The surface of the target that this binder covers is largely greasy, with charged residues of both signs among the hydrophobic ones. The target is the tRNA lysidine(34) synthetase TilS from Clostridium, possibly only one domain of it, an enzyme that modifies a cytidine in the anticodon of a tRNA.

Target sequence: IEALINKDKLDKYSFDYNNCKVHFEVIKDKNNIEFSNNVLIKYFDYDNIKEGLVIRKRKNGDKITPLGMKGNKKLKDIFIDLKVPVELRDQIPILCFDDEIAWIVGYKVSDKFKITNETEKIIKITFTRKE

The binder is a nanobody, a single antibody domain that makes its contacts mainly through three loops, CDR1, CDR2 and CDR3.

Starting binder sequence: QVQLVESGGGLVQAGDSLRLACAASGINLEFYVMGWFRQAPGKEREYIARIEGDGGSKYYADSVKGRYTISRDNAKNTAYLQMNSLKPEDTANYYCAADFPLFVTNDKTSYYYWGQGTQVTVSS

Predicted complex (target, then binder):
Amino acid sequence: IEALINKDKLDKYSFDYNNCKVHFEVIKDKNNIEFSNNVLIKYFDYDNIKEGLVIRKRKNGDKITPLGMKGNKKLKDIFIDLKVPVELRDQIPILCFDDEIAWIVGYKVSDKFKITNETEKIIKITFTRKE
Amino acid sequence: QVQLVESGGGLVQAGDSLRLACAASGINLEFYVMGWFRQAPGKEREYIARIEGDGGSKYYADSVKGRYTISRDNAKNTAYLQMNSLKPEDTANYYCAADFPLFVTNDKTSYYYWGQGTQVTVSS
Repeated sequence: IEALINKDKLDKYSFDYNNCKVHFEVIKDKNNIEFSNNVLIKYFDYDNIKEGLVIRKRKNGDKITPLGMKGNKKLKDIFIDLKVPVELRDQIPILCFDDEIAWIVGYKVSDKFKITNETEKIIKITFTRKE
Repeated sequence: QVQLVESGGGLVQAGDSLRLACAASGINLEFYVMGWFRQAPGKEREYIARIEGDGGSKYYADSVKGRYTISRDNAKNTAYLQMNSLKPEDTANYYCAADFPLFVTNDKTSYYYWGQGTQVTVSS
């Protein structure tokens, strides 16, 4: 099931997705952030989100511009390169801002929502496995 | 082809330390959760420790907590298990394993890629 979560409702919002709890935090003072190295915790430019967020499974034709790259890459090719087994690919959450893939959870973030010197507000997104 | 190769096992005396290494090829360990398991003769394979991808959270079974330390070196594509204050009951074949971030548990059936094992024998 796929639902749009409005941008304005994201701060400190939590919900369950499959076997995970997902938590959102909007950080207004970027100078006080201690960035996590956990692959299930990622930070994005909140100011670049126009409408909101969707978490869904992969769809045919999905593409992302991975962080540090200029061109689009097909999700299928990313999963092949990362050696993700076919049977697990539909279980990997695809997090989207405004109809664009921002994060292949656990793997790749989009360059399009990266934090820059111009960013004022940051959204921290945390996936926590239940148990 | 994905390969995990353990090394560093051997025969030691009680109280000694050993460091096990798990060298990976065919995958970039940065994107995987690494676990260590052990199997004593006649027993089931037992969870010992796991470490998240970018060196995040570390977790340990109660039987080894405080004595073992899991770590990783992403530049060498290698995970490590430092084993201190070894006891005869730590004698086992030690396996490293790799799993995907969202589905990992302390259950051996969760882990997708496995090494061949390295024997650790602790004498009295």

Numbering runs sequentially along each chain. On the target, L40, L82, L88, I92 and F127 supply much of the greasy surface, K83 and R129 carry positive charge, and E87 and E131 carry negative charge. Structures and outcomes alike are computed, not measured: each change in binding reflects how a structure prediction model scores that variant's interface. The starting design, the first incumbent, has no pose the model trusts.

The first step combines Y32F in the binder's CDR1 with P101Y+L102F in its CDR3. Predicted binding is reduced, and the incumbent stays. Neither version settles into a reliable pose, so no contacts can explain the result. All three new side chains are aromatic, but what each contributes is unknown.

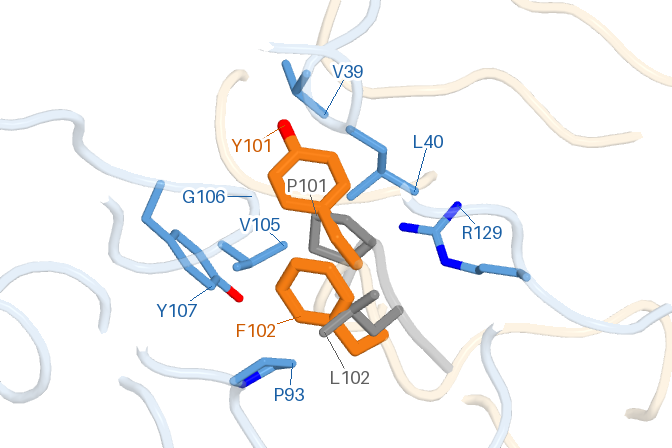
Binder mutations P101Y+L102F, with old side chains gray, new ones orange and target residues V39, L40, P93, V105, G106, Y107 and R129 blue. The close-ups each come from a single predicted structure, whose polar contacts are dashed; the discussion ignores those that don't recur across predictions.

D99N, near the start of CDR3, swaps a negatively charged side chain for a neutral one of similar size. By the model, the variant is more likely to bind, and it becomes the incumbent. Where D99 had no dependable placement, N99 lightly touches the target's L88. Losing a charge beside a greasy leucine may help, though so slight a contact can explain only part of the gain.

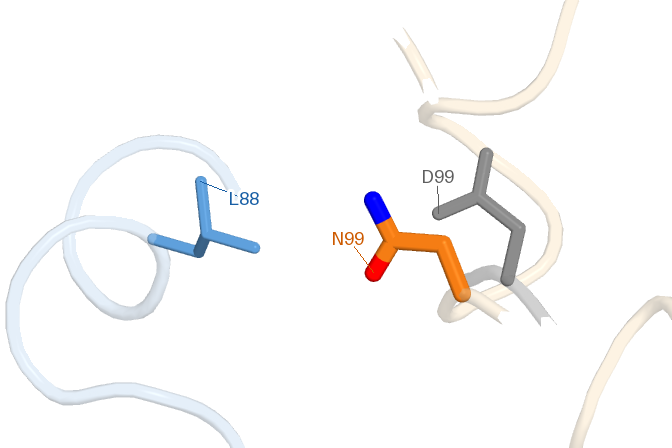
Binder mutation D99N beside target residue L88.

In CDR2, R50T replaces a long, positively charged side chain with a short, neutral one. Predicted binding is reduced, so the incumbent keeps R50. That arginine lies close to the target's R129, a pairing of like charges that should repel. Removing it might have been expected to help, yet the confident pose is lost. The contacts do not explain why.

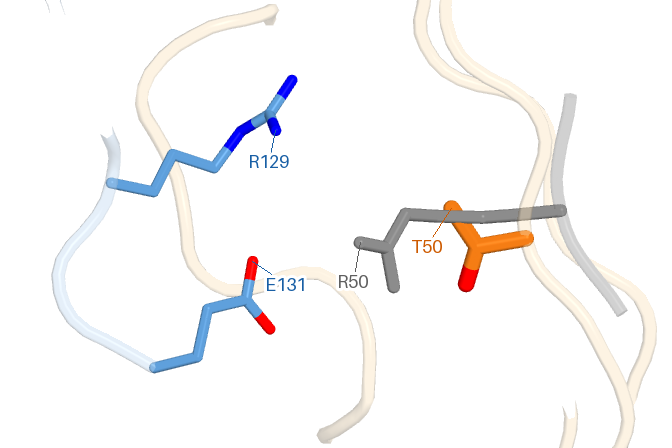
Binder mutation R50T near target residues R129 and E131.

The next step joins D54E in CDR2 with N99Y+F103E in CDR3. This variant is much less likely to bind, by the model, and is dropped. In the incumbent, D54 rests against the target's N38, N99 lightly touches L88, and F103 lies against L88, Q91 and I92. None of these contacts survives with confidence. Putting a negative charge where F103 met greasy residues is a plausible cause, but the three mutations cannot be separated.

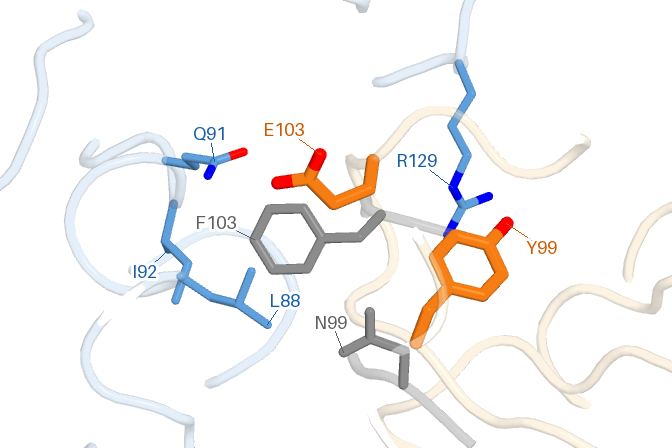
Binder mutations N99Y+F103E, with target residues L88, Q91, I92 and R129.

L102Q puts a polar side chain in place of a greasy one in the middle of CDR3. Predicted binding is reduced, and L102 stays. The leucine sits against the target's C20, L40, P93 and F127; with glutamine, the model no longer finds a trustworthy pose. The likely reason is polarity, since an amide gains little from such greasy neighbors.

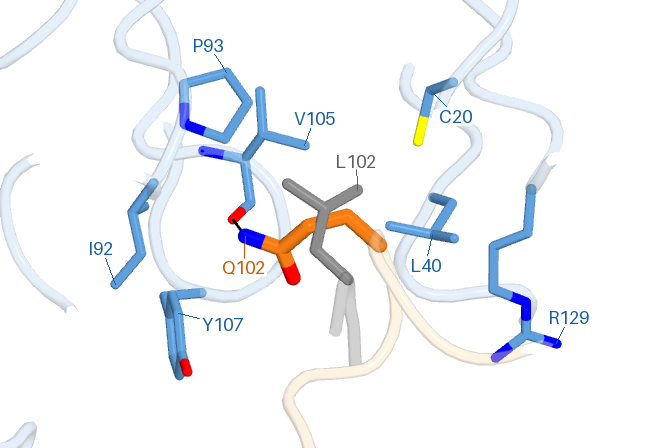
Binder mutation L102Q, with target residues C20, L40, I92, P93, V105, Y107 and R129.

F100E, also in CDR3, exchanges an aromatic ring for a negative charge. The model rates the variant far less likely to bind, and the incumbent is unchanged. F100 had been lying against the target's L82, I92, G106 and Y107, and E100 has no dependable contacts at all. A charged group probably pays a high price for leaving water to sit among side chains like these.

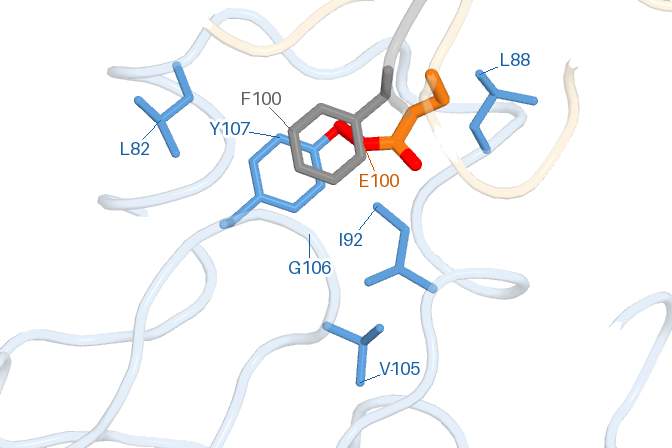
Binder mutation F100E, with target residues L82, L88, I92, V105, G106 and Y107.

Three CDR3 mutations come together in V104I+Y112G+Y113H. Predicted binding is strongly reduced, and none is kept. Before the change, the backbone of V104 hydrogen-bonds to the target's R129, Y112 both rests against P85 and E87 and hydrogen-bonds to E87, and the side chain of Y113 hydrogen-bonds to the backbone of K83. All of this is lost along with the pose. Glycine has no side chain with which to replace Y112's contacts, which may matter, but the blame cannot be divided.

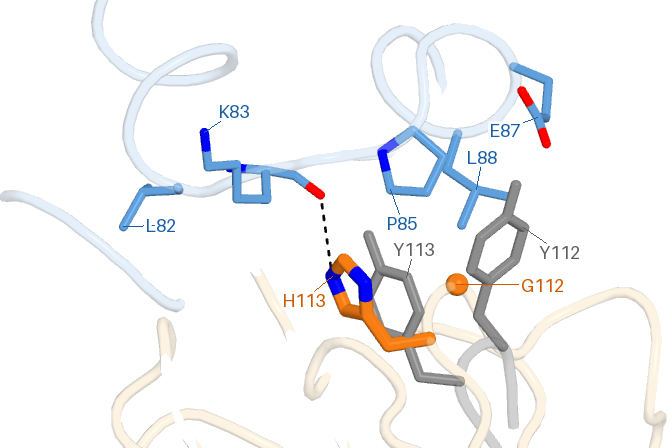
Binder mutations Y112G+Y113H, with target residues L82, K83, P85, E87 and L88.

P101F places a large aromatic side chain where CDR3 had a compact proline. Predicted binding is improved, and F101 joins the incumbent. Both residues rest against the target's V39 and keep a backbone hydrogen bond to R129. Nearby, L102 gains I92 but gives up L40, while F100 loses Y107. The larger greasy surface of phenylalanine may be what helps, although these contacts alone do not make the case.

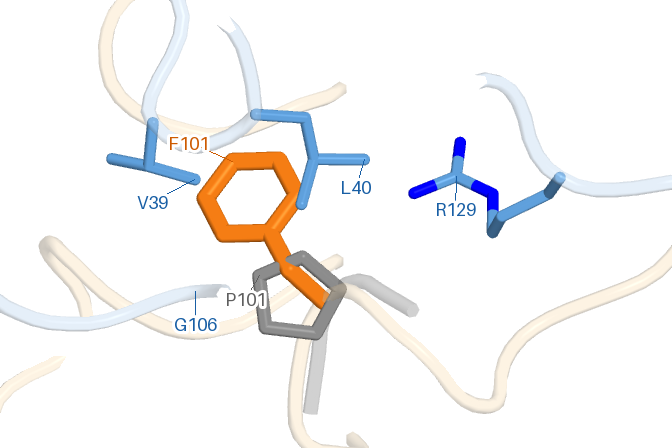
Binder mutation P101F, with target residues V39, L40, G106 and R129.

F31Y adds a single hydroxyl to an aromatic ring in CDR1. The variant is less likely to bind, by the model, and F31 remains. The phenylalanine meets the target's L82 and Y107; the tyrosine meets V39 and G106 instead, in a shifted pose. V33 and E52 now reach R129, and F100 reaches Y107, but V2 and I27 leave K83, and Y32 loses its hydrogen bond to the backbone of L82. The added polar group may suit this greasy area poorly.

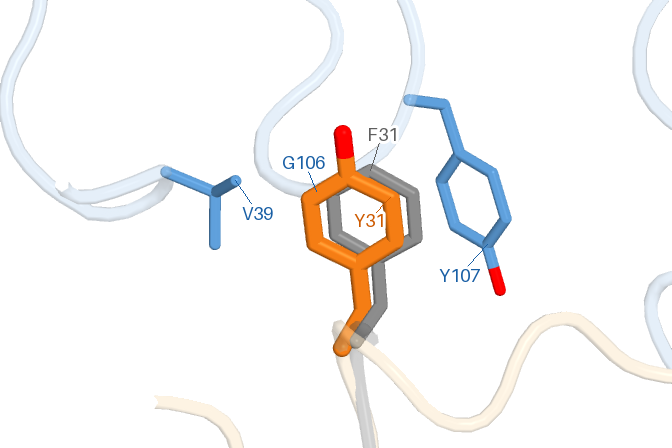
Binder mutation F31Y, with the old binder laid onto the new pose and target residues V39, G106 and Y107.

N106S trades one small polar side chain for another, farther along CDR3. Predicted binding is strongly reduced, so N106 stays. This is surprising, because N106 makes no lasting contact with the target. With serine, the confident pose disappears altogether, and nothing at the interface shows why.

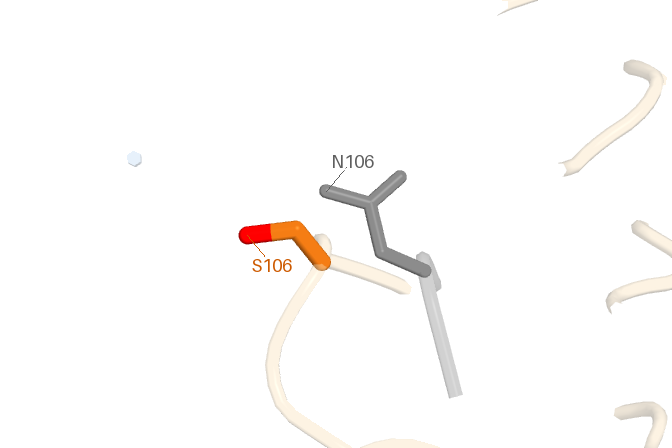
Binder mutation N106S, with no target residue close enough to be drawn.

The step F31I+Y32F+Y112L changes two neighbors in CDR1 and one residue late in CDR3. Predicted binding is greatly improved, and all three mutations enter the incumbent. I31 now rests against the target's V39, L40, G106 and Y107, where F31 met L82 and Y107. F32 gives up Y32's hydrogen bonds to the backbone of L82 and K83 and lies against P85 and L88. L112 moves from P85 to L88. As the pose shifts, V2 and I27 trade K83 for P85, and V33 meets R129. Shedding two hydroxyls beside a greasy surface may help, but no single mutation can claim the gain.

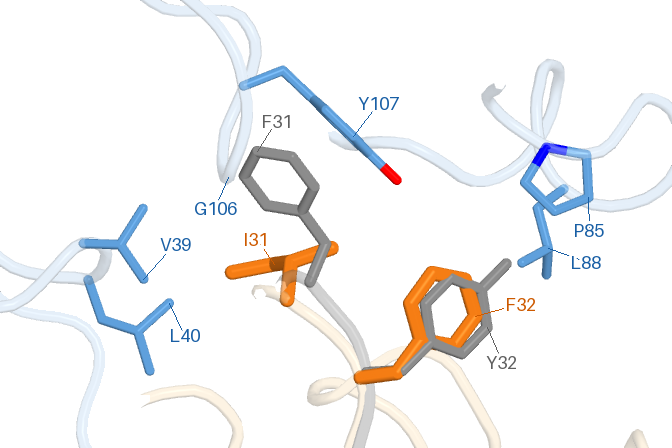
Binder mutations F31I+Y32F, with the old binder laid onto the new pose and target residues V39, L40, P85, L88, G106 and Y107.

F32Y+F101P+L102V restores two earlier residues and trims a leucine. By the model, this variant is less likely to bind, and the incumbent holds. Y32 regains its hydrogen bonds to the backbone of the target's L82 and K83. F101, which rests against C20, L40, V105, F127 and R129, gives way to a proline that meets only V39 and G106, though the backbone bond to R129 persists. L102 had touched Y17, N18, C20, P93 and F127 and shared a backbone hydrogen bond with N19; V102 keeps only P93 and adds I92. R50 gains a salt bridge with E131, which does not make up the difference. The smaller side chains at 101 and 102 probably cover less greasy surface, but the mutations came as a set.

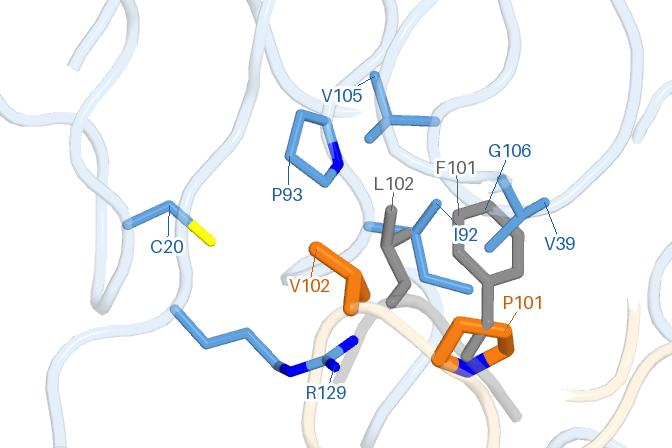
Binder mutations F101P+L102V, with the old binder laid onto the new pose and target residues C20, V39, I92, P93, V105, G106 and R129.

V104I, here on its own, adds one carbon to a CDR3 side chain. Predicted binding is strongly reduced, and V104 stays. The valine's backbone hydrogen-bonds to the target's N19 and R129; the isoleucine keeps only the bond to R129, against which its side chain now rests. Elsewhere, I31 loses L40 and Y59 loses E131. Even this small increase in size seems to be poorly tolerated.

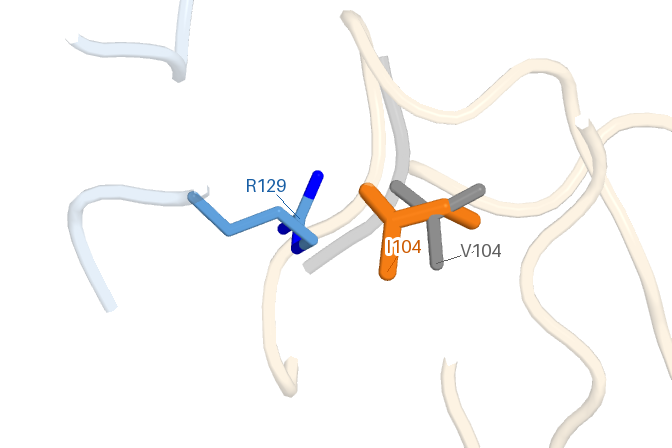
Binder mutation V104I beside target residue R129.

N28K+F101A+L102V alters CDR1 once and CDR3 twice. The variant is far less likely to bind, by the model, and is set aside. K28 does gain something: a hydrogen bond to the backbone of the target's D81 and a firmer contact with L82. But A101 keeps only its backbone bond to R129, and V102 keeps only P93. The pose shifts, and I31 exchanges L40 and G106 for L82. Lost greasy surface in CDR3 is the likeliest cause, though the step does not isolate it.

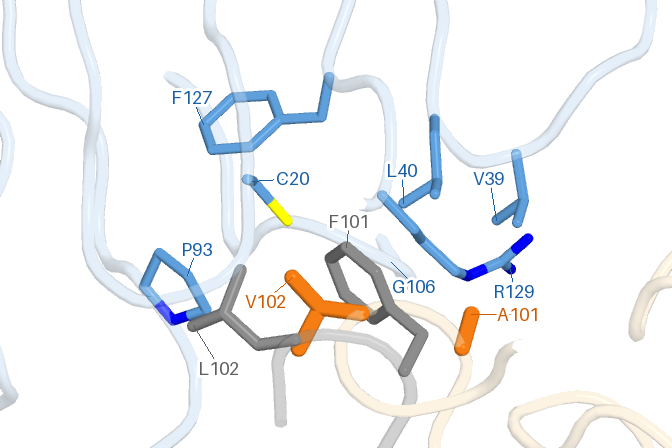
Binder mutations F101A+L102V, with target residues C20, V39, L40, P93, G106, F127 and R129.

F101M tests a side chain that is greasy but not aromatic. Predicted binding is strongly reduced, and F101 stays. M101 rests against the target's V39 and L40 and keeps the backbone bond to R129, but the phenylalanine's contacts with C20, V105 and F127 are gone. I31 also loses L40 and G106, and V33 loses R129. Greasiness alone appears not to be enough here; the aromatic ring seems to matter.

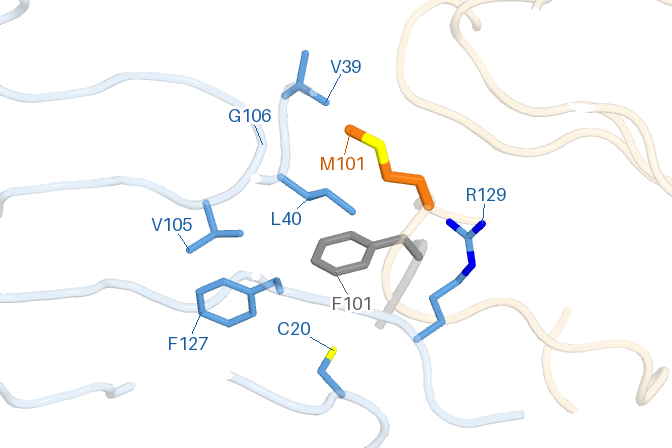
Binder mutation F101M, with target residues C20, V39, L40, V105, G106, F127 and R129.

The overall best is therefore the incumbent carrying F31I, Y32F, D99N, P101F and Y112L. The model rates it far more likely to bind than the starting design, and its predicted pose is confident.

Final binder sequence: QVQLVESGGGLVQAGDSLRLACAASGINLEIFVMGWFRQAPGKEREYIARIEGDGGSKYYADSVKGRYTISRDNAKNTAYLQMNSLKPEDTANYYCAANFFLFVTNDKTSYLYWGQGTQVTVSS

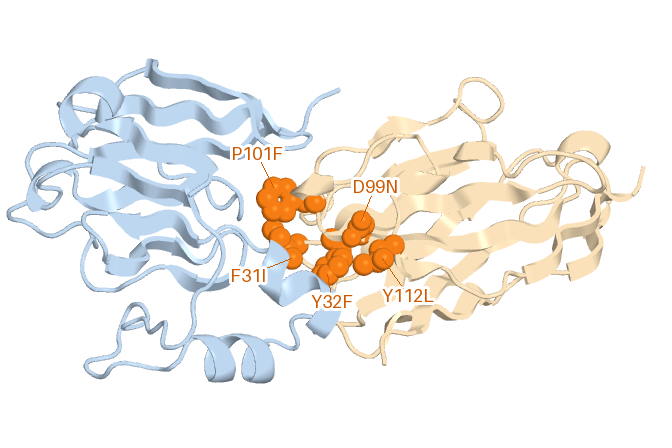
The whole final complex, target pale blue and binder pale orange, with the side chains that differ from the start as orange spheres.

What this target wants from a binder, as far as the predictions show, is a greasy CDR3 centered on residues 100 to 104. They favor phenylalanine at 101, where methionine alone fares much worse and proline and alanine do no better in combinations. They favor leucine at 102 over glutamine, and probably over valine. Position 100 should keep its aromatic ring and avoid glutamate; position 103 probably should too, though it was changed only within a group. Position 104 favors valine, whose backbone bonds to the target's N19 and R129.

Around that core, CDR1 does best with isoleucine at 31 and phenylalanine at 32, and CDR3 with leucine at 112, but these three arrived together and their shares are unknown. Charge has its place at the target's R129, where the binder's E52 forms a salt bridge in the final model. R50 and N106 are best left alone, for reasons the contacts do not reveal. Above all, the predictions warn against putting polar or negatively charged side chains against the greasy surface. Whether the final design truly binds remains unknown.